# Editing a nanobody against thioredoxin

The target is thioredoxin from Actinomycetes.

Target sequence: MAGTVIDVTDADFEARVVKGTGPVPAVFRAEWSDVCRALDPVLVDVAKEYSGRLTVARLDIDESPTTTQKYGINQIPTLHVFKGGRIAGTWIGPANKARVVALVTPHL

Starting nanobody sequence: QGQLVESGGGLVQPGGSLRLSCADAGDNLGLHPLAWYRQAPGKERELVARILPDGRIKYADFVKGRFTISRDNAKSTLYLQMNSLKPEDTAMYYCARFDLTPSGYYTTYWGQGTRVTVSA

The predicted pose of the binder on its target:
Amino acid sequence: MAGTVIDVTDADFEARVVKGTGPVPAVFRAEWSDVCRALDPVLVDVAKEYSGRLTVARLDIDESPTTTQKYGINQIPTLHVFKGGRIAGTWIGPANKARVVALVTPHL
Amino acid sequence: QGQLVESGGGLVQPGGSLRLSCADAGDNLGLHPLAWYRQAPGKERELVARILPDGRIKYADFVKGRFTISRDNAKSTLYLQMNSLKPEDTAMYYCARFDLTPSGYYTTYWGQGTRVTVSA
């Protein structure tokens, strides 16, 4: 199966992102935001290119306010790279593919 | 200023109604995505309703048609009409505004909350 972007919620964020076995760039976003939606094709490309080495996750702040509050997310989009149960890297704001690659590759 | 101020909370019996308001005298609320959240004692915060500048609305499943989100752009005020209130609706209710920055991302601003208590 080719690499995919997984959609996570408050119910499964801990298991799939925090306790994931590899690095997980997690994107906090909202469907109503054009800036956040512009990331979608970028995330698909990164998930495909790095298949088997990382998992890309998305979390909708409307649907998952608990995780959003837990990580203090007051700006969207926010990308956190989770590795070993910790945030290893952070980017806030619009991002092209080069930016996302630069964020994740130090942690592969 | 740009401070969000909620009002309209209080003590009400089951089956009763309340209308919450959220005002920001320093800003035009109609240009922003706006939301109501709630947090009951000992529980996590949850979305109640969200309204977009283009008028699209989302309600949480537990609302079941009992609440209506609306706004009055001329008064720069967001409302939540709450009908058929149940003890489970007891919570602090917060308004949120999402501001698009010149840098191209959204920042969330929260009000301080207004308390709703539903008890016999």
């Amino acid at each position: 199966m080719a690499g995919t972007v997984i959609d996570v919620t408050d119910a499964d964020f801990e298991a799939r992102v925090v306790k994931g076995t590899g690095p997980v760039p997690a994107v906090f976003r909202a469907e109503w935001s054009d800036v956040c939606r512009a990331l979608d094709p970028v995330l698909v490309d990164v998930a495909k290119e790095y298949s088997g080495r990382l998992t890309v996750a998305r979390l909708d702040i409307d649907e998952s306010p608990t995780t959003t509050q837990k990580y203090g997310i007051n700006q969207i989009p926010t990308l956190h790279v989770f590795k070993g149960g910790r945030i290893a890297g952070t980017w806030i704001g619009p991002a092209n593919k080069a930016r996302v690659v630069a964020l994740v590759t130090p942690h592969l | 200023q740009g401070q969000l101020v909620e009002s309209g909370g209080g003590l009400v019996q089951p089956g009763g109604s309340l209308r919450l308001s959220c005002a920001d005298a320093g800003d035009n609320l109609g240009l922003h995505p706006l939301a109501w959240y709630r947090q009951a004692p000992g529980k996590e915060r949850e979305l109640v309703a969200r309204i977009l500048p283009d008028g699209r609305i989302k309600y949480a499943d537990f609302v079941k048609g009992r609440f209506t989100i609306s706004r009055d752009n001329a008064k720069s005020t967001l409302y939540l009409q709450m009908n058929s209130l149940k003890p489970e609706d007891t919570a602090m209710y917060y308004c949120a505004r999402f501001d698009l920055t010149p840098s191209g991302y959204y920042t969330t601003y929260w009000g301080q909350g207004t308390r709703v208590t539903v008890s016999a």

All structures and binding outcomes here are computational predictions, and none has been measured.

## Trial 1

The parent, meaning the best design so far, is initially the starting nanobody. In its CDR3 loop, Tyr105 touches target Gln75, Ile92 and Gly93, Tyr106 touches target Trp32, Ser33 and Ile76, and Thr108 meets target Asn74. How would you characterise the effect of Y105F, Y106F and T108M on binding?

Result: Neutral; predicted binding is about the same, and the parent stays. Position 105 loses a hydrogen bond to target Gln75, while binder Arg45 gains one to target Thr66. The packing persists, suggesting that neither tyrosine hydroxyl is essential.

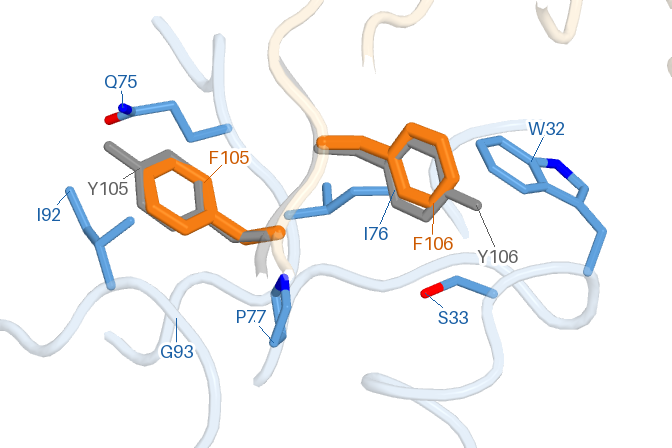
Y105F and Y106F near target Trp32, Gln75 and Ile76, with old side chains gray, new ones orange and target residues blue. In every panel, a dashed line is a polar contact in that particular model; the description keeps to bonds found in a majority of the models.

## Trial 2

Binder Pro33, in CDR1, rests against target Trp32. Does P33Q cost us any binding?

Result: No cost; predicted binding holds, and the parent is kept. Glutamine still touches Trp32 and adds a hydrogen bond to target Asp62. Binder Leu47 and Thr108 lose packing, which may cancel the benefit.

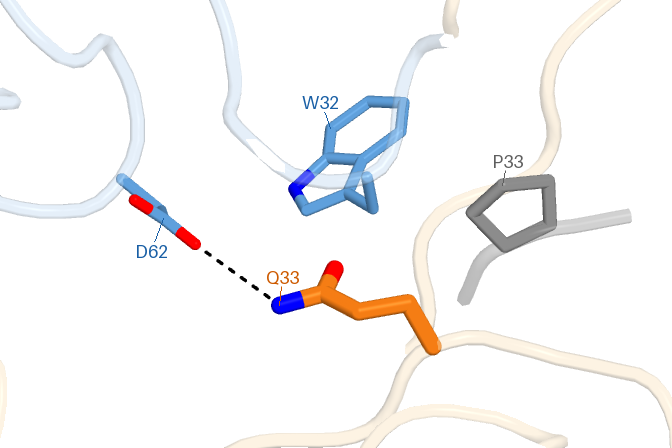
P33Q beside target Trp32 and Asp62.

## Trial 3

Binder Tyr105 hydrogen-bonds to target Gln75, and binder Thr108 pairs backbones with target Asn74. Is a variant with Y105F and T108R worth pursuing?

Result: Yes, it is predicted to bind better and becomes the parent. Phe105 keeps its packing without the hydrogen bond. Arg108 retains the backbone pairing and adds a hydrogen bond to the backbone of target Ile73. Arginine's long reach may explain the gain, although neither edit is tested alone.

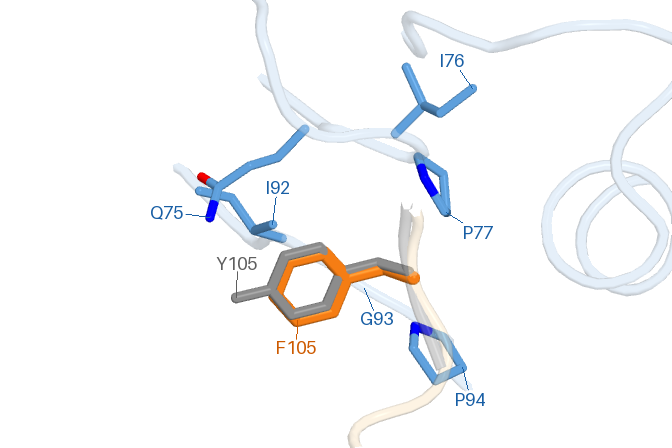
Y105F among target Gln75, Ile92 and Gly93.

## Trial 4

Binder Gly104, in CDR3, only grazes target Val35 and Pro94. What effect does G104Y have on binding?

Result: Favourable; predicted binding improves, and the edit is carried forward. The new ring lies against target Val35, Gly93 and Pro94, probably covering nonpolar surface that glycine leaves exposed.

The pose also shifts. Binder Tyr104 takes over the backbone pairing with target Ile76, while binder Tyr106 now pairs with target Asn74 and reaches target Ile61 and Ile73. In the binder's framework, Tyr37 gains a hydrogen bond to the backbone of target Asp62. This rearrangement may contribute too.

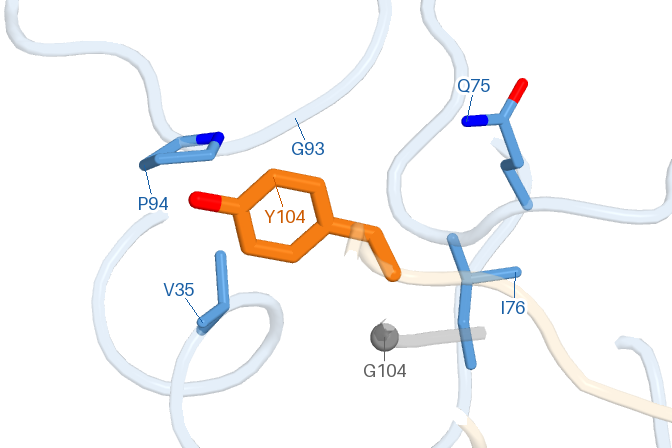
G104Y near target Val35, Ile76, Gly93 and Pro94, with the old binder overlaid on the new pose.

## Trial 5

Binder Ser103, in CDR3, hydrogen-bonds to target Gln75 through its backbone. Does S103D cost us anything?

Result: No; modelled binding holds steady, and the parent is unchanged. Aspartate makes the same backbone bond, so the side chain probably matters little here.

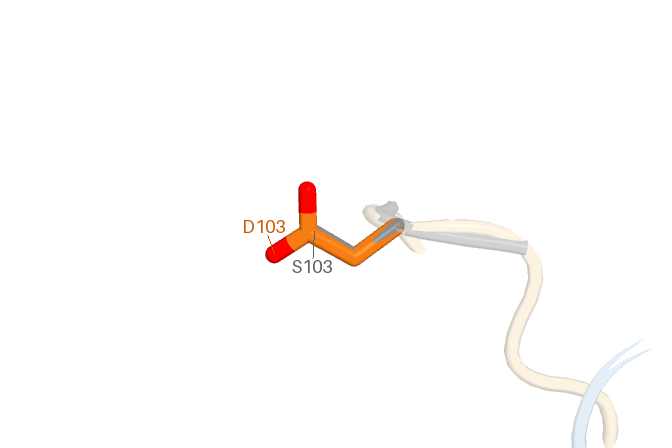
S103D, with no target residue near enough to be drawn.

## Trial 6

In CDR3, Phe98 touches target Trp32 and Asp62, and Ser103 bonds to target Gln75. Binder Tyr106 sits among target Trp32, Ile61 and Ile73 through Ile76, hydrogen-bonding to the Ile73 backbone. Is the combination of F98I, S103G and Y106F worth pursuing?

Result: Yes, computed binding is better, and all three edits enter the parent. Binder Ile98 touches only Trp32, and Gly103 keeps the backbone bond. Phe106 gives up the Trp32 contact and the Ile73 hydrogen bond but stays against the target's isoleucines. A wholly nonpolar ring may suit those neighbours, but the contacts do not explain the gain or single out an edit.

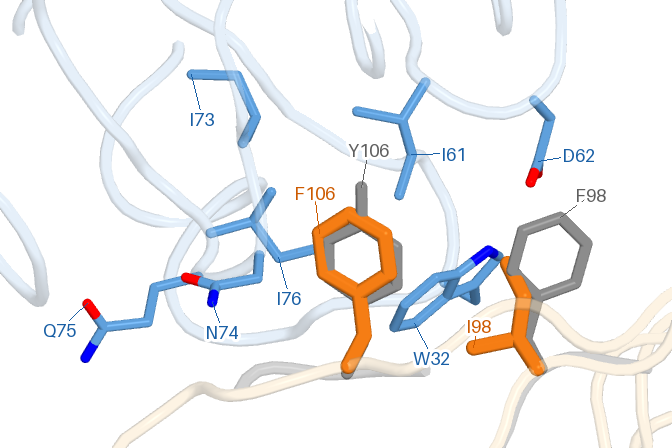
Y106F and F98I with target Trp32, Ile61, Asp62, Ile73 and Ile76.

## Trial 7

Binder Tyr104 covers target Val35, Gly93 and Pro94 and pairs backbones with target Ile76. How does Y104G affect binding?

Result: Unfavourably; predicted binding suffers, so the parent keeps Tyr104. Glycine preserves the backbone bond but loses the packing, and binder Phe105 loses contact with target Asn74. The ring itself therefore appears to contribute.

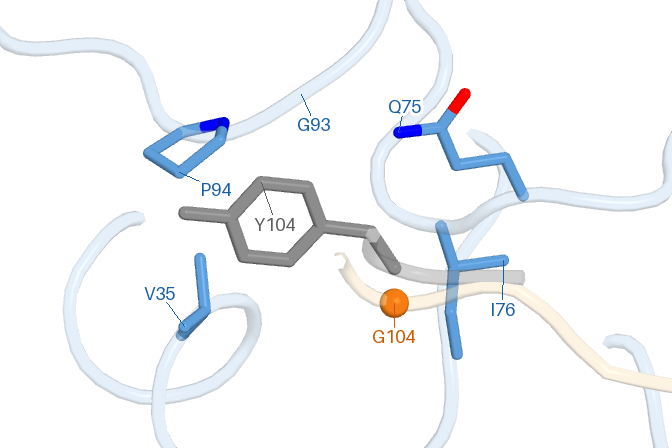
Y104G beside target Val35, Ile76, Gly93 and Pro94.

## Trial 8

Binder Phe105 lies against target Asn74 and Gln75, while binder Phe106 contacts target Ile61 and Ile73 through Ile76. Do F105S and F106Q cost us binding?

Result: Yes, predicted binding falls sharply, and the parent stays. Ser105 hydrogen-bonds to target Gln75. Gln106 bonds to target Ser33 and the target backbone at Gln75 and Ile76, but leaves Ile61 and Ile73. The new polar bonds apparently cannot replace the lost nonpolar packing, though either edit could contribute.

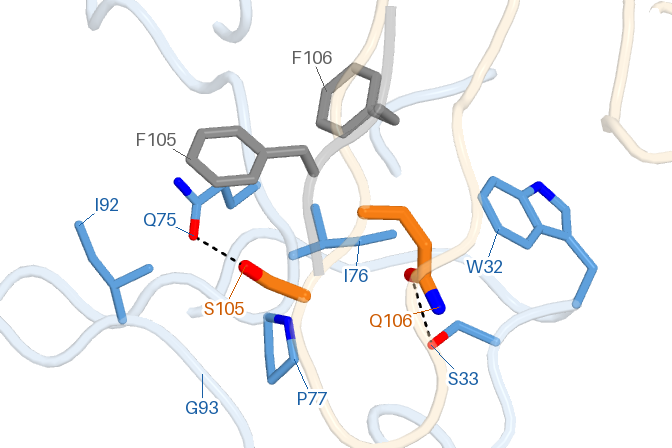
F106Q and F105S near target Ser33, Gln75 and Ile76.

## Trial 9

Binder His32, in CDR1, has no lasting contact with the target. Binder Tyr104 covers the patch around target Val35, and binder Arg108 hydrogen-bonds to the backbone of target Ile61. Is a variant with H32Y, Y104G and R108I worth pursuing?

Result: No, it is expected to bind worse and is set aside. Binder Tyr32 makes no stable contact either, Gly104 loses the ring's packing, and Ile108 merely brushes Ile61. Since Y104G alone is unfavourable, it could account for the decline, leaving the other edits' effects unclear.

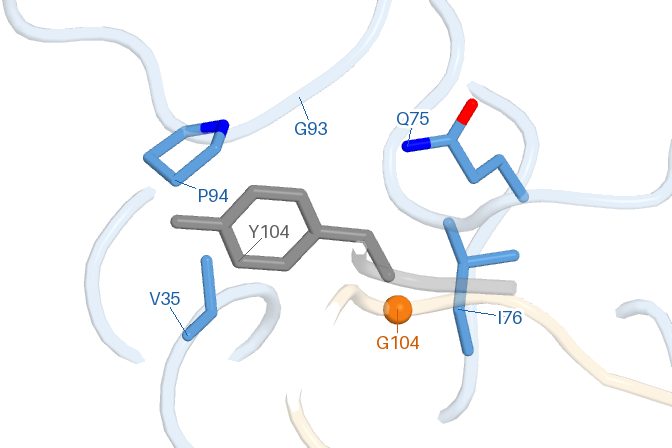
Y104G with target Val35, Gly93 and Pro94.

## Trial 10

Binder Phe106 nestles against target Ile61, Ile73 and Ile76 and pairs backbones with target Asn74. How would you characterise the effect of F106H?

Result: Strongly unfavourable; modelled binding is far worse, and the parent is retained. The pose shifts, with His106 hydrogen-bonding to target Ser33, touching target Val35 and pairing with the Ile76 backbone. Binder Tyr37 and Glu44 lose their hydrogen bonds to the target. Histidine is aromatic but smaller and more polar, so a ring alone seems insufficient among these isoleucines.

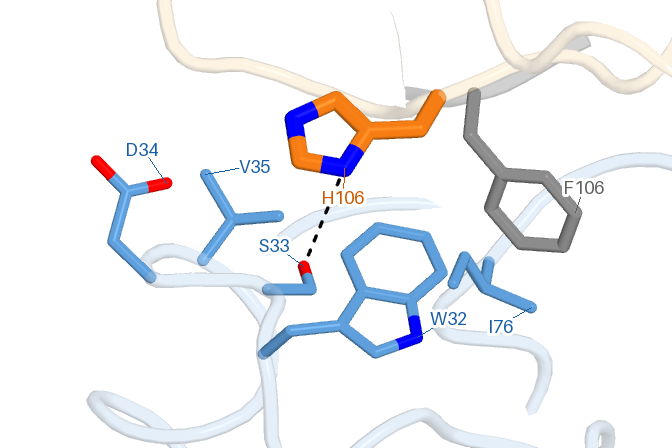
F106H near target Ser33, Val35 and Ile76, with the old binder overlaid on the new pose.

## Trial 11

Binder Phe105 touches target Asn74 and Gln75, binder Phe106 meets the target's isoleucine cluster, and binder Arg108 bonds to target Ile61. Do F105Y, F106Q and R108I cost us anything?

Result: Yes, the predicted loss of binding is large, and none of the edits is kept. The variant cannot be placed reliably on the target, so its contacts offer no explanation. Losing Phe106 is a plausible cause, given trial 10.

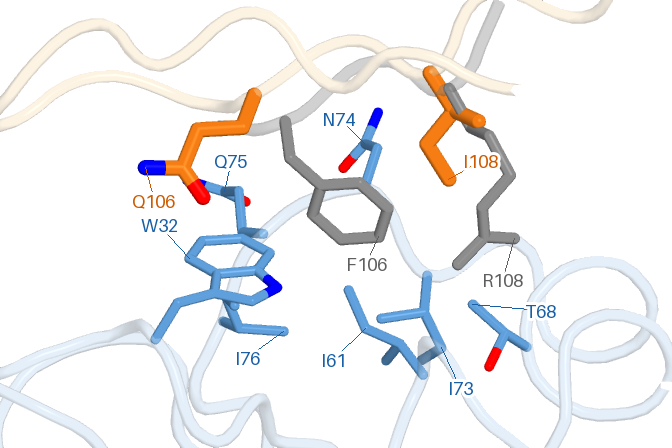
F106Q and R108I near target Ile61, Ile73 and Asn74, with the variant overlaid on the parent's pose.

## Trial 12

Binder Leu34, in CDR1, makes no consistent target contact. Binder Phe105 and Phe106 lie along target Asn74 and Gln75, with Phe106 also reaching the isoleucines. Is a variant with L34T, F105Y and F106D worth pursuing?

Result: No, it is predicted to bind far worse, and the parent stands. Binder Thr34 still lacks a regular partner. In a shifted pose, Tyr105 meets target Gln75, Ile92 and Gly93, while Asp106 bonds to target Ser33 and leaves target Ile61 and Ile73. Burying a charge among nonpolar residues is costly, which may drive the move, although F106D is not tested alone.

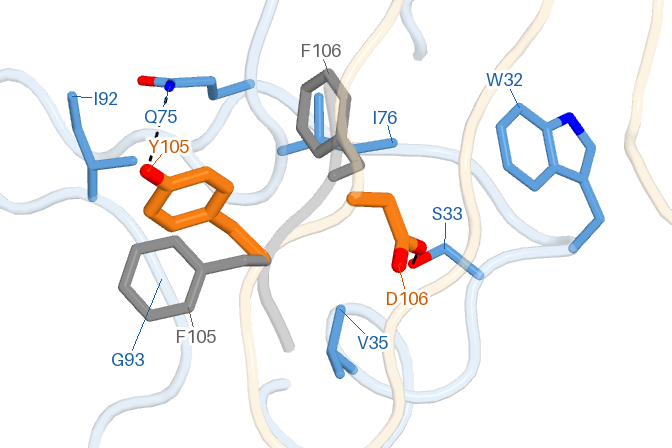
F106D and F105Y near target Ser33, Gln75, Ile76 and Ile92, with the old binder overlaid on the new pose.

## Trial 13

Binder Lys58, in CDR2, forms a salt bridge with target Glu63. What does K58Y do to binding?

Result: The effect is neutral; computed binding is essentially unaltered, and Lys58 stays. Tyrosine leans on target Glu31, while binder Arg50 trades its salt bridge with Glu31 for bridges to target Asp60 and Glu63. This acidic patch seems to offer alternative partners that offset the loss.

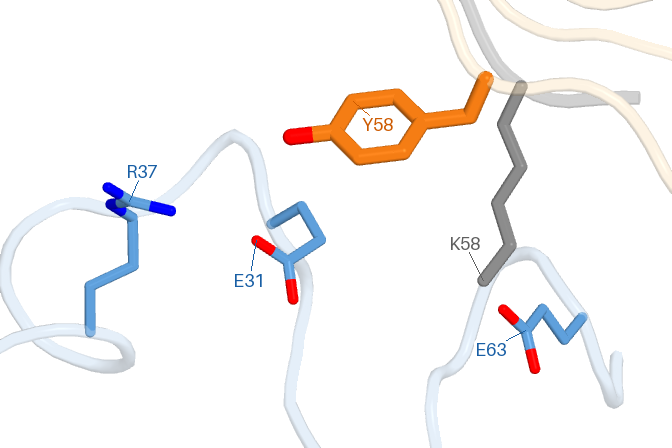
K58Y with target Glu31, Arg37 and Glu63.

## Trial 14

Binder Leu52, in CDR2, touches target Trp32. Does L52W carry a cost in binding?

Result: No cost; predicted binding holds, and the parent remains. The larger ring reaches target Glu31 as well as Trp32. Binder Arg50 again switches from Glu31 to target Asp60 and Glu63, and binder Lys58 loses its salt bridge, so gains and losses may balance.

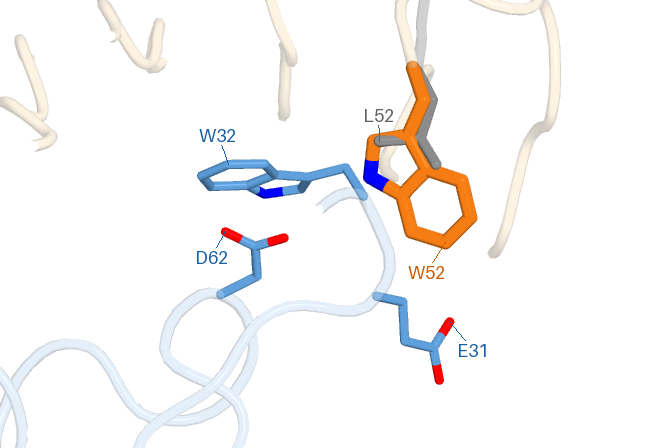
L52W beside target Glu31, Trp32 and Asp62.

## Trial 15

Binder Arg56, in CDR2, sits near another positive charge, target Arg37. Binder Tyr104 covers target Val35, Gly93 and Pro94. Is a variant with R56H and Y104F worth pursuing?

Result: Not for binding, which is predicted to be about the same, so the parent stays. His56 has no persistent target contact, and removing the like charge brings no evident gain in this pairing. Phe104 loses Gly93 but keeps Val35, Pro94 and the backbone bond to target Ile76, suggesting that the ring matters more than its hydroxyl.

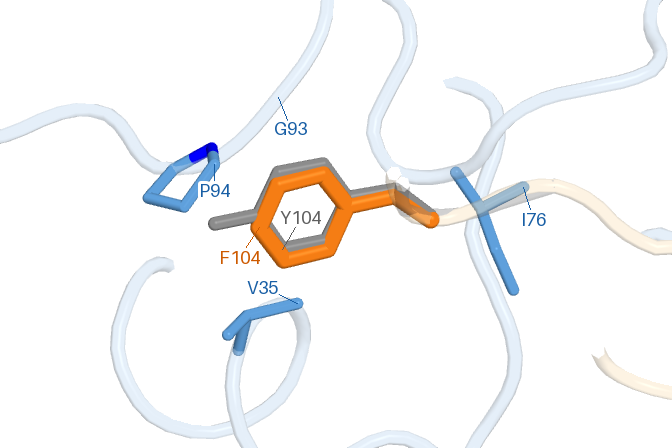
Y104F among target Val35, Ile76, Gly93 and Pro94.

## Trial 16

In CDR3, Leu100 rests on target Trp32, and Phe105 on target Asn74 and Gln75. How would you describe the effect of L100Y and F105Y?

Result: Neutral; modelled binding is much the same, and neither edit is adopted. Both tyrosines keep their predecessors' contacts without hydrogen-bonding to the target, which probably explains the lack of change.

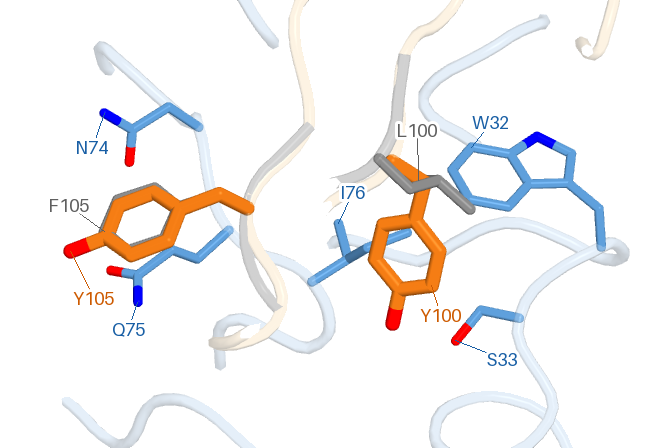
F105Y and L100Y near target Trp32, Asn74 and Gln75.

## Trial 17

Binder Phe106 fits against target Ile61 and the stretch from target Ile73 to Ile76. Does F106Q alone cost us binding?

Result: Yes, predicted binding drops steeply, and the parent is kept. Glutamine makes only glancing contacts, and binder Tyr104 loses its backbone bond to target Ile76. The phenyl ring likely anchors the surrounding loop, and its loss could be enough to explain trials 8 and 11.

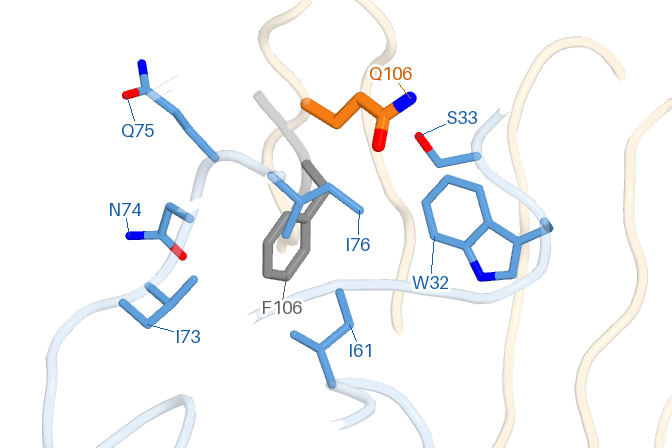
F106Q with target Ile61, Ile73, Asn74, Gln75 and Ile76.

## The final design

The best design is the parent from trial 6, carrying F98I, S103G, G104Y, Y105F, Y106F and T108R, all in CDR3. It is predicted to bind far better than the starting nanobody, and its interface is modelled with confidence.

Final sequence: QGQLVESGGGLVQPGGSLRLSCADAGDNLGLHPLAWYRQAPGKERELVARILPDGRIKYADFVKGRFTISRDNAKSTLYLQMNSLKPEDTAMYYCARIDLTPGYFFTRYWGQGTRVTVSA

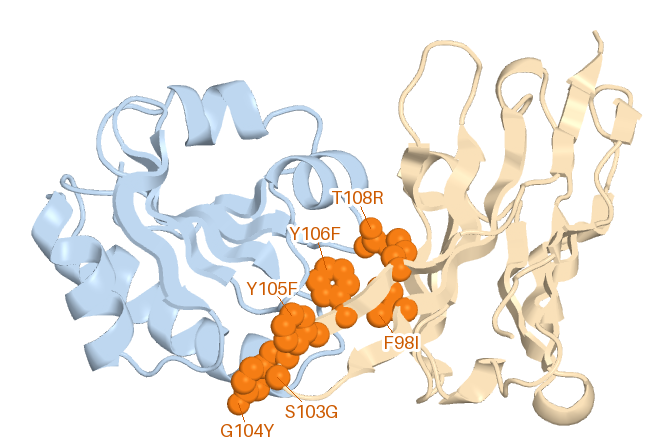
The final complex, with the target pale blue, the binder pale orange and side chains that differ from the start shown as orange spheres.

## What this target wants from a binder

The predictions favour a CDR3 that pairs its backbone with target Asn74 and Ile76 and sets rings on the nonpolar patches nearby. Binder position 106 appears the most demanding. It suits a large, hydrophobic aromatic side chain against target Ile61, Ile73 and Ile76: phenylalanine in the best design, with tyrosine also accommodated. Position 104 favours tyrosine or phenylalanine over target Val35 and Pro94.

Around these anchors, binder Pro33, Leu52, Ile98 and Leu100 surround target Trp32, where bulkier replacements bring no predicted gain. Position 105 accepts phenylalanine or tyrosine. Binder Arg108 reaches the target backbone, though its separate contribution is untested. Binder Arg50 and Lys58 complement target Glu31, Asp62 and Glu63, with Lys58 replaceable by tyrosine, and the framework's Tyr37 and Glu44 add hydrogen bonds.

The predictions argue against glycine at 104 and, most strongly, against histidine, glutamine and probably aspartate at 106. Even when those replacements at 106 find new hydrogen bonds, modelled binding is far better with the hydrophobic ring in place.